# Reshaping a nanobody against a TrkA family protein

The target is a TrkA family protein, possibly a single domain of it: MLATHAPSPSRTDVLICLDNQQIASRISSLLSQQGLTVAAIPTADLQEWFDPTGCHLVVTHTAMIGDVRRRLNLPVVNIETFIFERPDHVTEGAARQFDGNAFVKRIFSVMNGTQRRAAE

The starting nanobody, numbered sequentially along its chain: QVQLQESGGGLVQPGGSLRLSCAASGSISNMLQLGWYRQPPGKQREWVATIGLLGTLKYADSVKGRFAISRDNAKNTVYLQMNDLKPEDTAVYYCNALALLSESWGQGTQVTVSS

A model of the two together, with the target as the first chain:
Amino acid sequence: MLATHAPSPSRTDVLICLDNQQIASRISSLLSQQGLTVAAIPTADLQEWFDPTGCHLVVTHTAMIGDVRRRLNLPVVNIETFIFERPDHVTEGAARQFDGNAFVKRIFSVMNGTQRRAAE
Amino acid sequence: QVQLQESGGGLVQPGGSLRLSCAASGSISNMLQLGWYRQPPGKQREWVATIGLLGTLKYADSVKGRFAISRDNAKNTVYLQMNDLKPEDTAVYYCNALALLSESWGQGTQVTVSS
């Protein structure tokens, strides 16, 4: 019995708003390994209780960008821009891959641009 | 989706060492995590070690200081160096590769630590 309307952490660095729960979990784990506090919000919950205090950006995908921008005044990182096709000689046809290094660099670049420029 | 094949298992005396290898059928450089899991006789599969996309190493408490995970992206291979082996390390060892869009498991290799 984990009926959790536990309060959000007082600080969330990155919000994840993605329809695919496995992908959201994998992105959350990747960013948490980098020391970031991450919260995943189902698409349906975006309009009910979200508090963006302390949040630097939202990770989402193309279909949600419009809704996210209408609801939140935060920079958006679109996960789909980091997914690419690469020929794979072992398996005929293209295999979709994710450039996780570029993605992580983009996350930190966005965070630095929104927070650290004001301090300089 | 890559295919994974483990090798290097076998019978070893307590205190001995083994090096497991996991050959991947394709590139492992974009995997979010590469890891080793094991299933002891009669027990559930348990986590042993992972190496993250950006190089972060993590180990189960039961193997810290004795096991070392590593990778060679040029050979598309993941390794598990196992030192100071104990009878409780007896298990089938599985390699795992987690991509953003897929997850792959090997078929496993048996490690038996016995006098």

Every structure and outcome here is a prediction, and none rests on a binding measurement.

## The CDR2 and CDR3 loops

The first trial was L54F/L101Y. The binder's L54, in CDR2, rested against target Q34 and V104, while L101, in CDR3, met target R96. Predicted binding was greatly reduced, and the complex could not be modelled reliably. The larger rings may have been hard to accommodate, though either substitution could have been responsible.

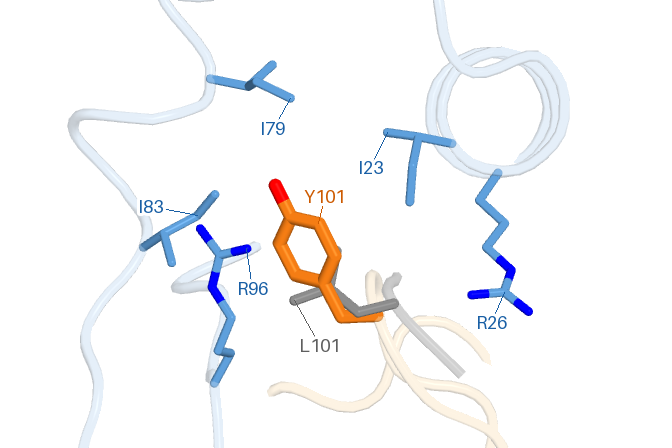
L101Y near target I23, I83 and R96, with the old side chain in gray, the new one in orange and the target's residues in blue. In every panel, a dashed line is a polar contact in that particular model; the discussion ignores those that don't recur across predictions.

Next came L98M, at a CDR3 leucine lying against target R26. It came out ahead in the prediction and became the current lead. Methionine kept the contact, and the neighboring binder residue A99 gained a backbone hydrogen bond to R26. Perhaps the flexible, unbranched side chain let the loop settle against the arginine.

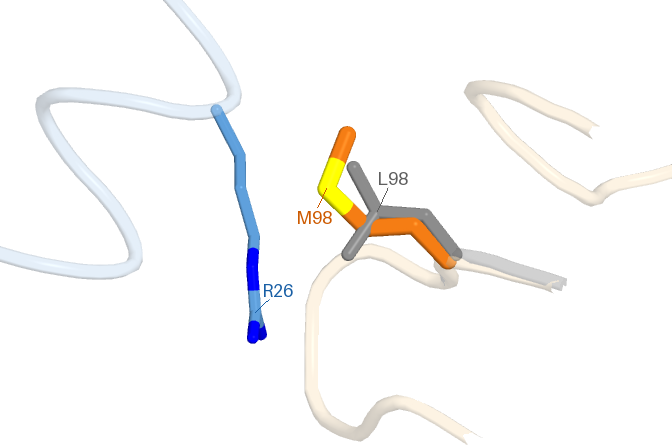
L98M beside target R26.

L57I altered a CDR2 residue with no consistent target contact. Predicted binding was essentially unchanged, so leucine stayed. Isoleucine made no steady contact either, which probably explains why the swap mattered so little.

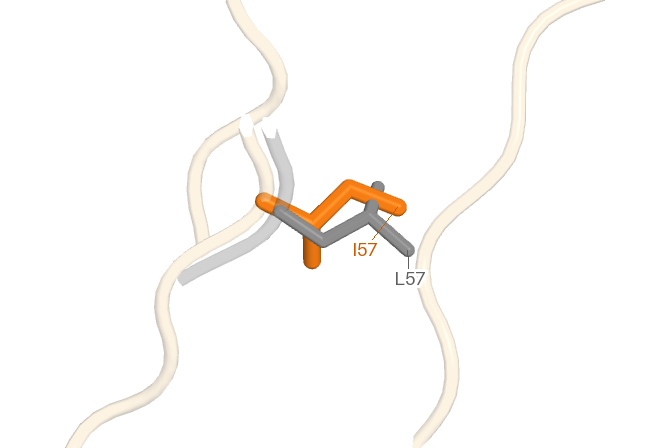
L57I, with no target residue close enough to draw.

L54P returned to the leucine touching target Q34 and V104, and was inferior by the score. Proline only grazed Q34 and lost V104, although binder L53 gained a backbone hydrogen bond to Q34. The compact ring likely could not replace leucine's nonpolar reach.

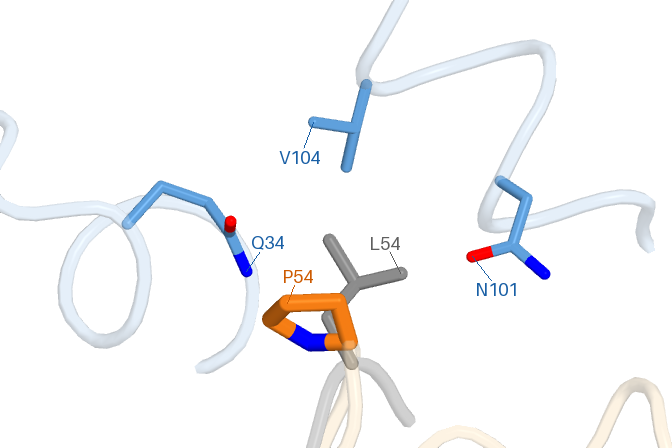
L54P with target Q34, N101 and V104.

In the current lead, L101 touched target I23 as well as R96. L101D was predicted to destabilize the complex severely, and no dependable binding arrangement emerged. Aspartate can pair with arginine, but here it would probably put a charge against nonpolar I23 while giving up leucine's packing.

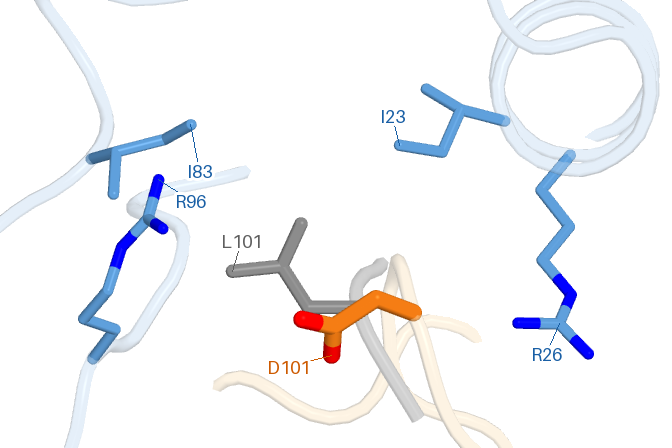
L101D with target I23, R26, I83 and R96.

## CDR1 and its surroundings

L32W/T56I changed a CDR1 leucine nestled against target R26 and F98, plus a CDR2 threonine that skimmed target Q33 and Q34. The pair fell far behind in the prediction, with the binder's placement left uncertain. Tryptophan may have crowded the site, but its effect cannot be separated from that of T56I.

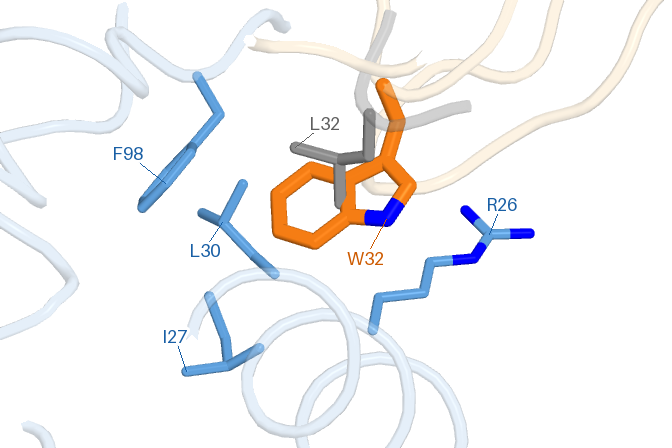
L32W among target R26, I27, L30 and F98.

The binder's own Q33 lightly brushed S29 and Q33 on a target helix. With Q33R, predicted binding was reduced. Arginine made the same faint contacts, while the backbone hydrogen bond from binder A99 to target R26 disappeared. The longer, charged side chain may have disturbed CDR3 indirectly.

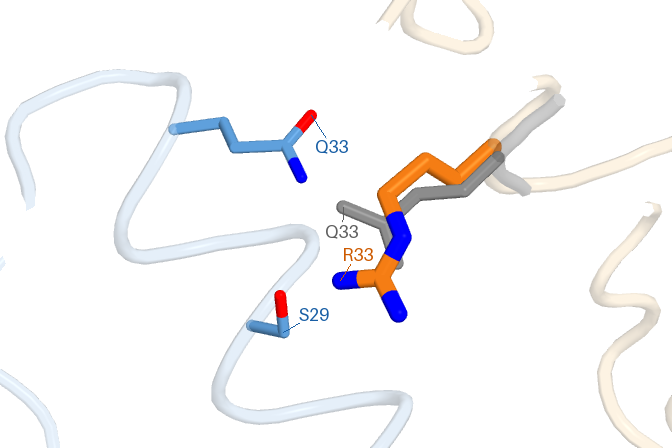
The binder's Q33R facing target S29 and Q33.

N30Y replaced a CDR1 asparagine that hydrogen-bonded to target Q97. The variant was superior by the score and took over as the current lead. Tyrosine gave up that bond and lay against target F84 and D99 instead. A broad aromatic face beside a phenylalanine plausibly offered more than a polar bond that must compete with water.

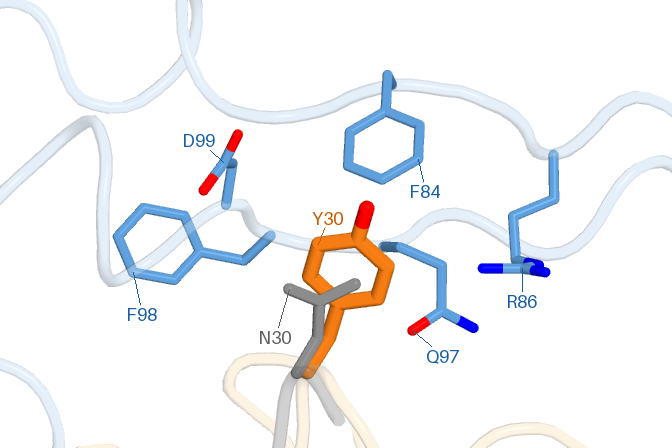
N30Y with target F84, R86, Q97 and D99.

## The middle of CDR3

Binder L100 sat among target I23, I27 and F98, its backbone hydrogen-bonded to R26. L100R sharply reduced predicted binding and yielded no trustworthy model of the complex. Burying a long, charged side chain in this hydrophobic site, close to a target arginine, would likely be costly.

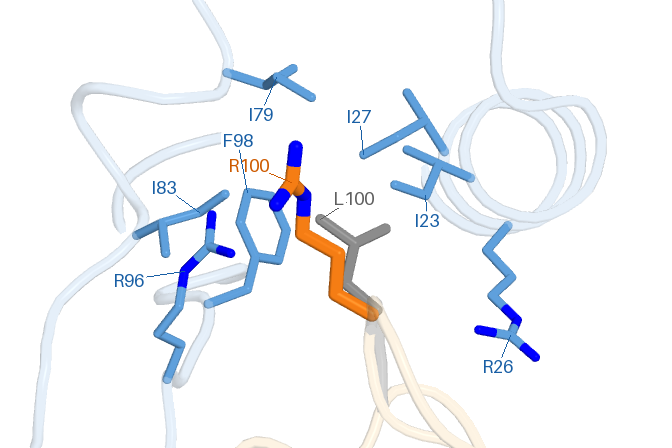
L100R laid onto the earlier design's pose, among target I23, R26, I27 and F98.

S102K changed a binder serine at the fringe of target R26. It was far inferior by the score. Lysine touched R26 just as lightly, so the contacts do not explain the drop, though repulsion between positive charges is a possibility.

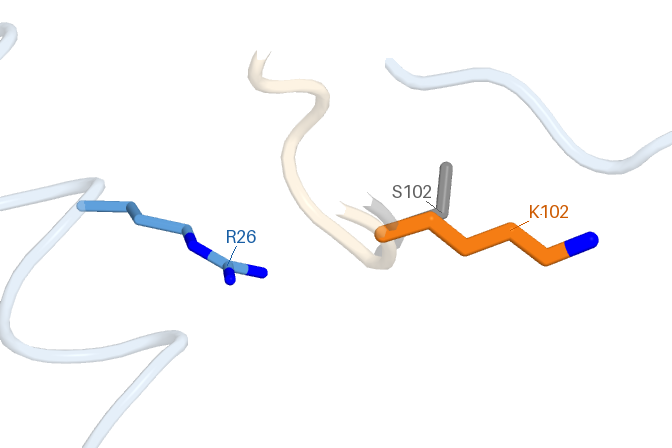
S102K near target R26.

## CDR2 and the target helices

Binder L53 spanned L30 and G100, on separate target helices. L53N was predicted to destabilize the complex strongly. Asparagine retained L30 but lost G100. Glycine leaves backbone exposed for a partner to cover, and a smaller, polar side chain was probably ill suited to that job.

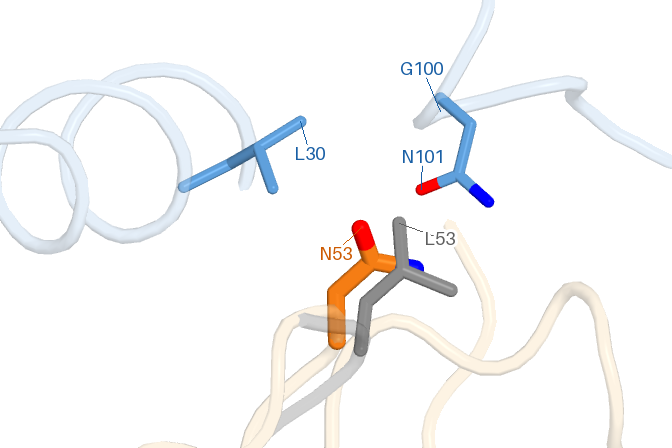
L53N with target L30, G100 and N101.

L53H/L54I changed that leucine and its neighbor, which touched target Q34 and V104. This pair came out far behind in the prediction. Histidine kept L30 and hydrogen-bonded to target N101, and binder L101 picked up target I83, but the contacts with G100 and V104 were gone. The gains apparently did not repay the lost packing, whichever substitution mattered more.

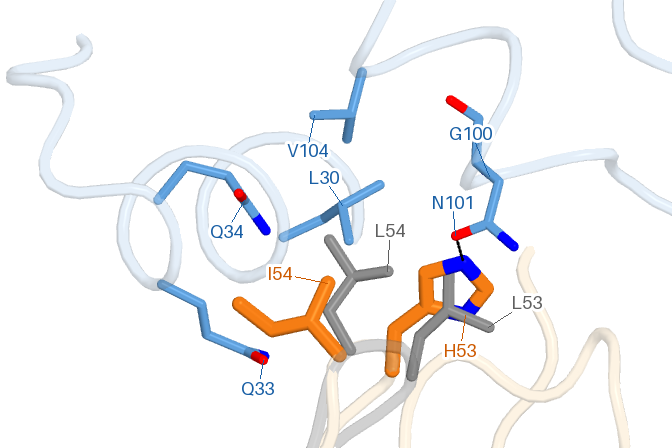
L53H/L54I with target L30, Q34, G100, N101 and V104.

G52V/L53I combined a change at the binder's glycine that just reached target Q33 with another at the leucine covering L30 and G100. Predicted binding was reduced, despite several new contacts. Valine pressed against target Q33, which also hydrogen-bonded to the binder's Q33, and isoleucine extended to target N101 and V104. Binder L54 let go of Q34 and met N101, adding a backbone hydrogen bond there. The contacts alone do not account for the decline; the branched residues may have strained the loop.

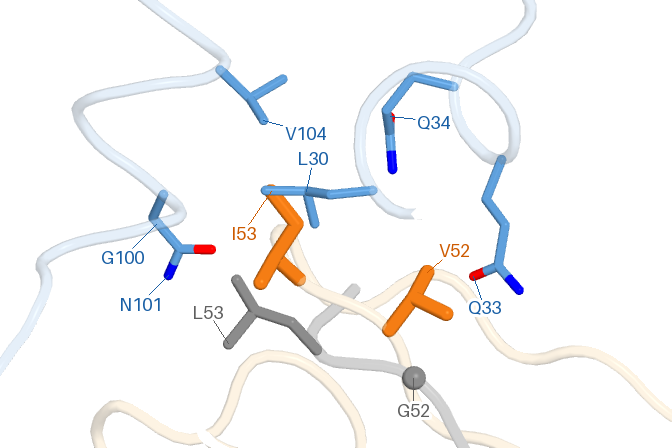
G52V/L53I with target L30, Q33, G100, N101 and V104.

## CDR3 and its neighbors on the target

G52S/L100I paired the same glycine, near target Q33, with the CDR3 leucine seated among I23, I27 and F98. The result was far inferior by the score. Both positions kept their contacts, including the backbone bond to target R26, and binder L54 added target N101. No clear cause was visible, although either loop might be sensitive to small changes in shape.

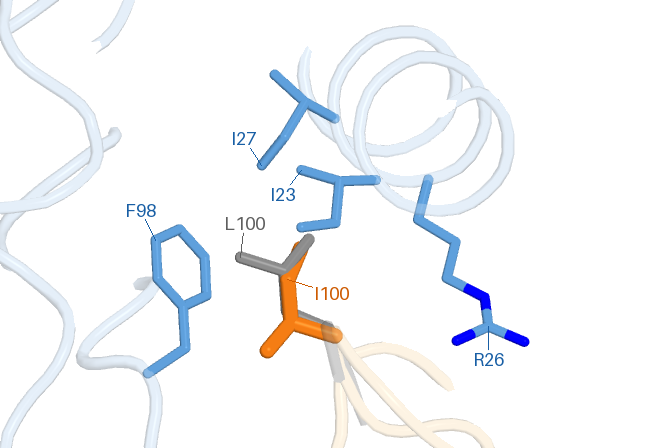
L100I among target I23, R26, I27 and F98.

L101M/S102R replaced the binder's leucine against target I23 and R96 and its serine near R26. Predicted binding was greatly reduced. The nanobody shifted position, leaving methionine in only glancing contact with I23, R26 and R96, and arginine with R26. Looser packing or charge repulsion could be responsible; the latter would echo S102K.

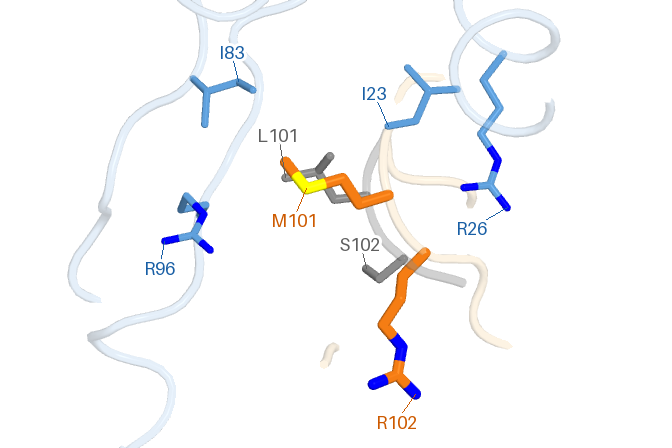
L101M/S102R with target I23, R26, I83 and R96.

A99G/L101F changed the binder's alanine whose backbone bonded to target R26, along with the leucine against I23 and R96. The pair was predicted to stabilize the complex and became the current lead. Glycine preserved the bond, phenylalanine added target I83 and Q97 to the existing contacts, and binder L54 gained target N101. The ring may have filled the site more fully, with glycine giving the loop freedom to adjust, but neither was tried alone. The earlier tyrosine variant differed in its hydroxyl, in carrying L54F and in its starting sequence, so it does not rule out aromatics here.

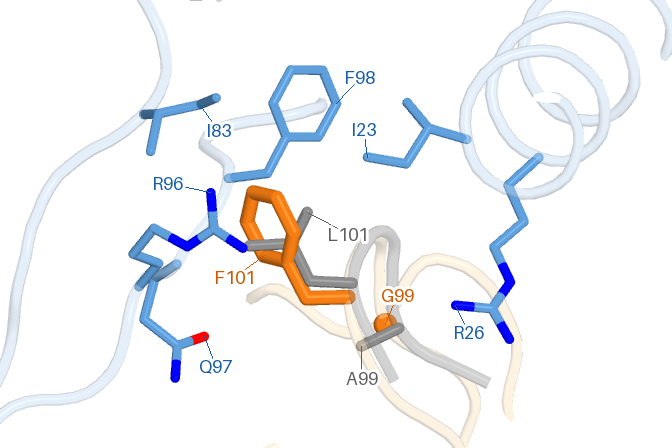
A99G/L101F with target I23, R26, I83, R96 and Q97.

## The whole interface

The best design overall carried N30Y/L98M/A99G/L101F. Its predicted binding was greatly improved over the start, and its interface was modelled with confidence.

Its sequence: QVQLQESGGGLVQPGGSLRLSCAASGSISYMLQLGWYRQPPGKQREWVATIGLLGTLKYADSVKGRFAISRDNAKNTVYLQMNDLKPEDTAVYYCNAMGLFSESWGQGTQVTVSS

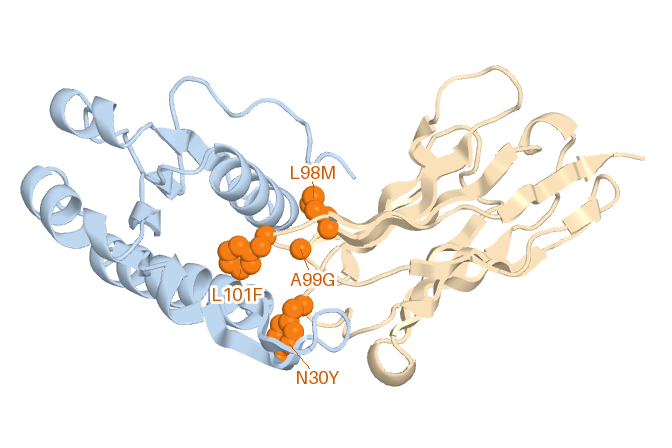
The final complex, with the target in pale blue, the binder in pale orange and the side chains that differ from the start as orange spheres.

The predictions favor a largely hydrophobic binding surface, supported by backbone hydrogen bonds to target R26. In CDR3, that means methionine at 98 against R26, leucine at 100 among I23, I27 and F98, and phenylalanine at 101, alongside glycine at 99, reaching I83 and R96. In CDR1, they favor tyrosine at 30 against target F84, with L32 retained against F98. In CDR2, the leucines at 53 and 54 were never bettered at covering target L30, G100, Q34 and V104.

They argue against charges at binder positions 100 and 101, positive residues at 33 and 102, a polar residue at 53 and proline at 54. Glycine remains the cautious choice at 52, although it was only replaced in pairs. Extra hydrogen bonds or conservative swaps did not ensure a better prediction, so the existing nonpolar fit is worth preserving.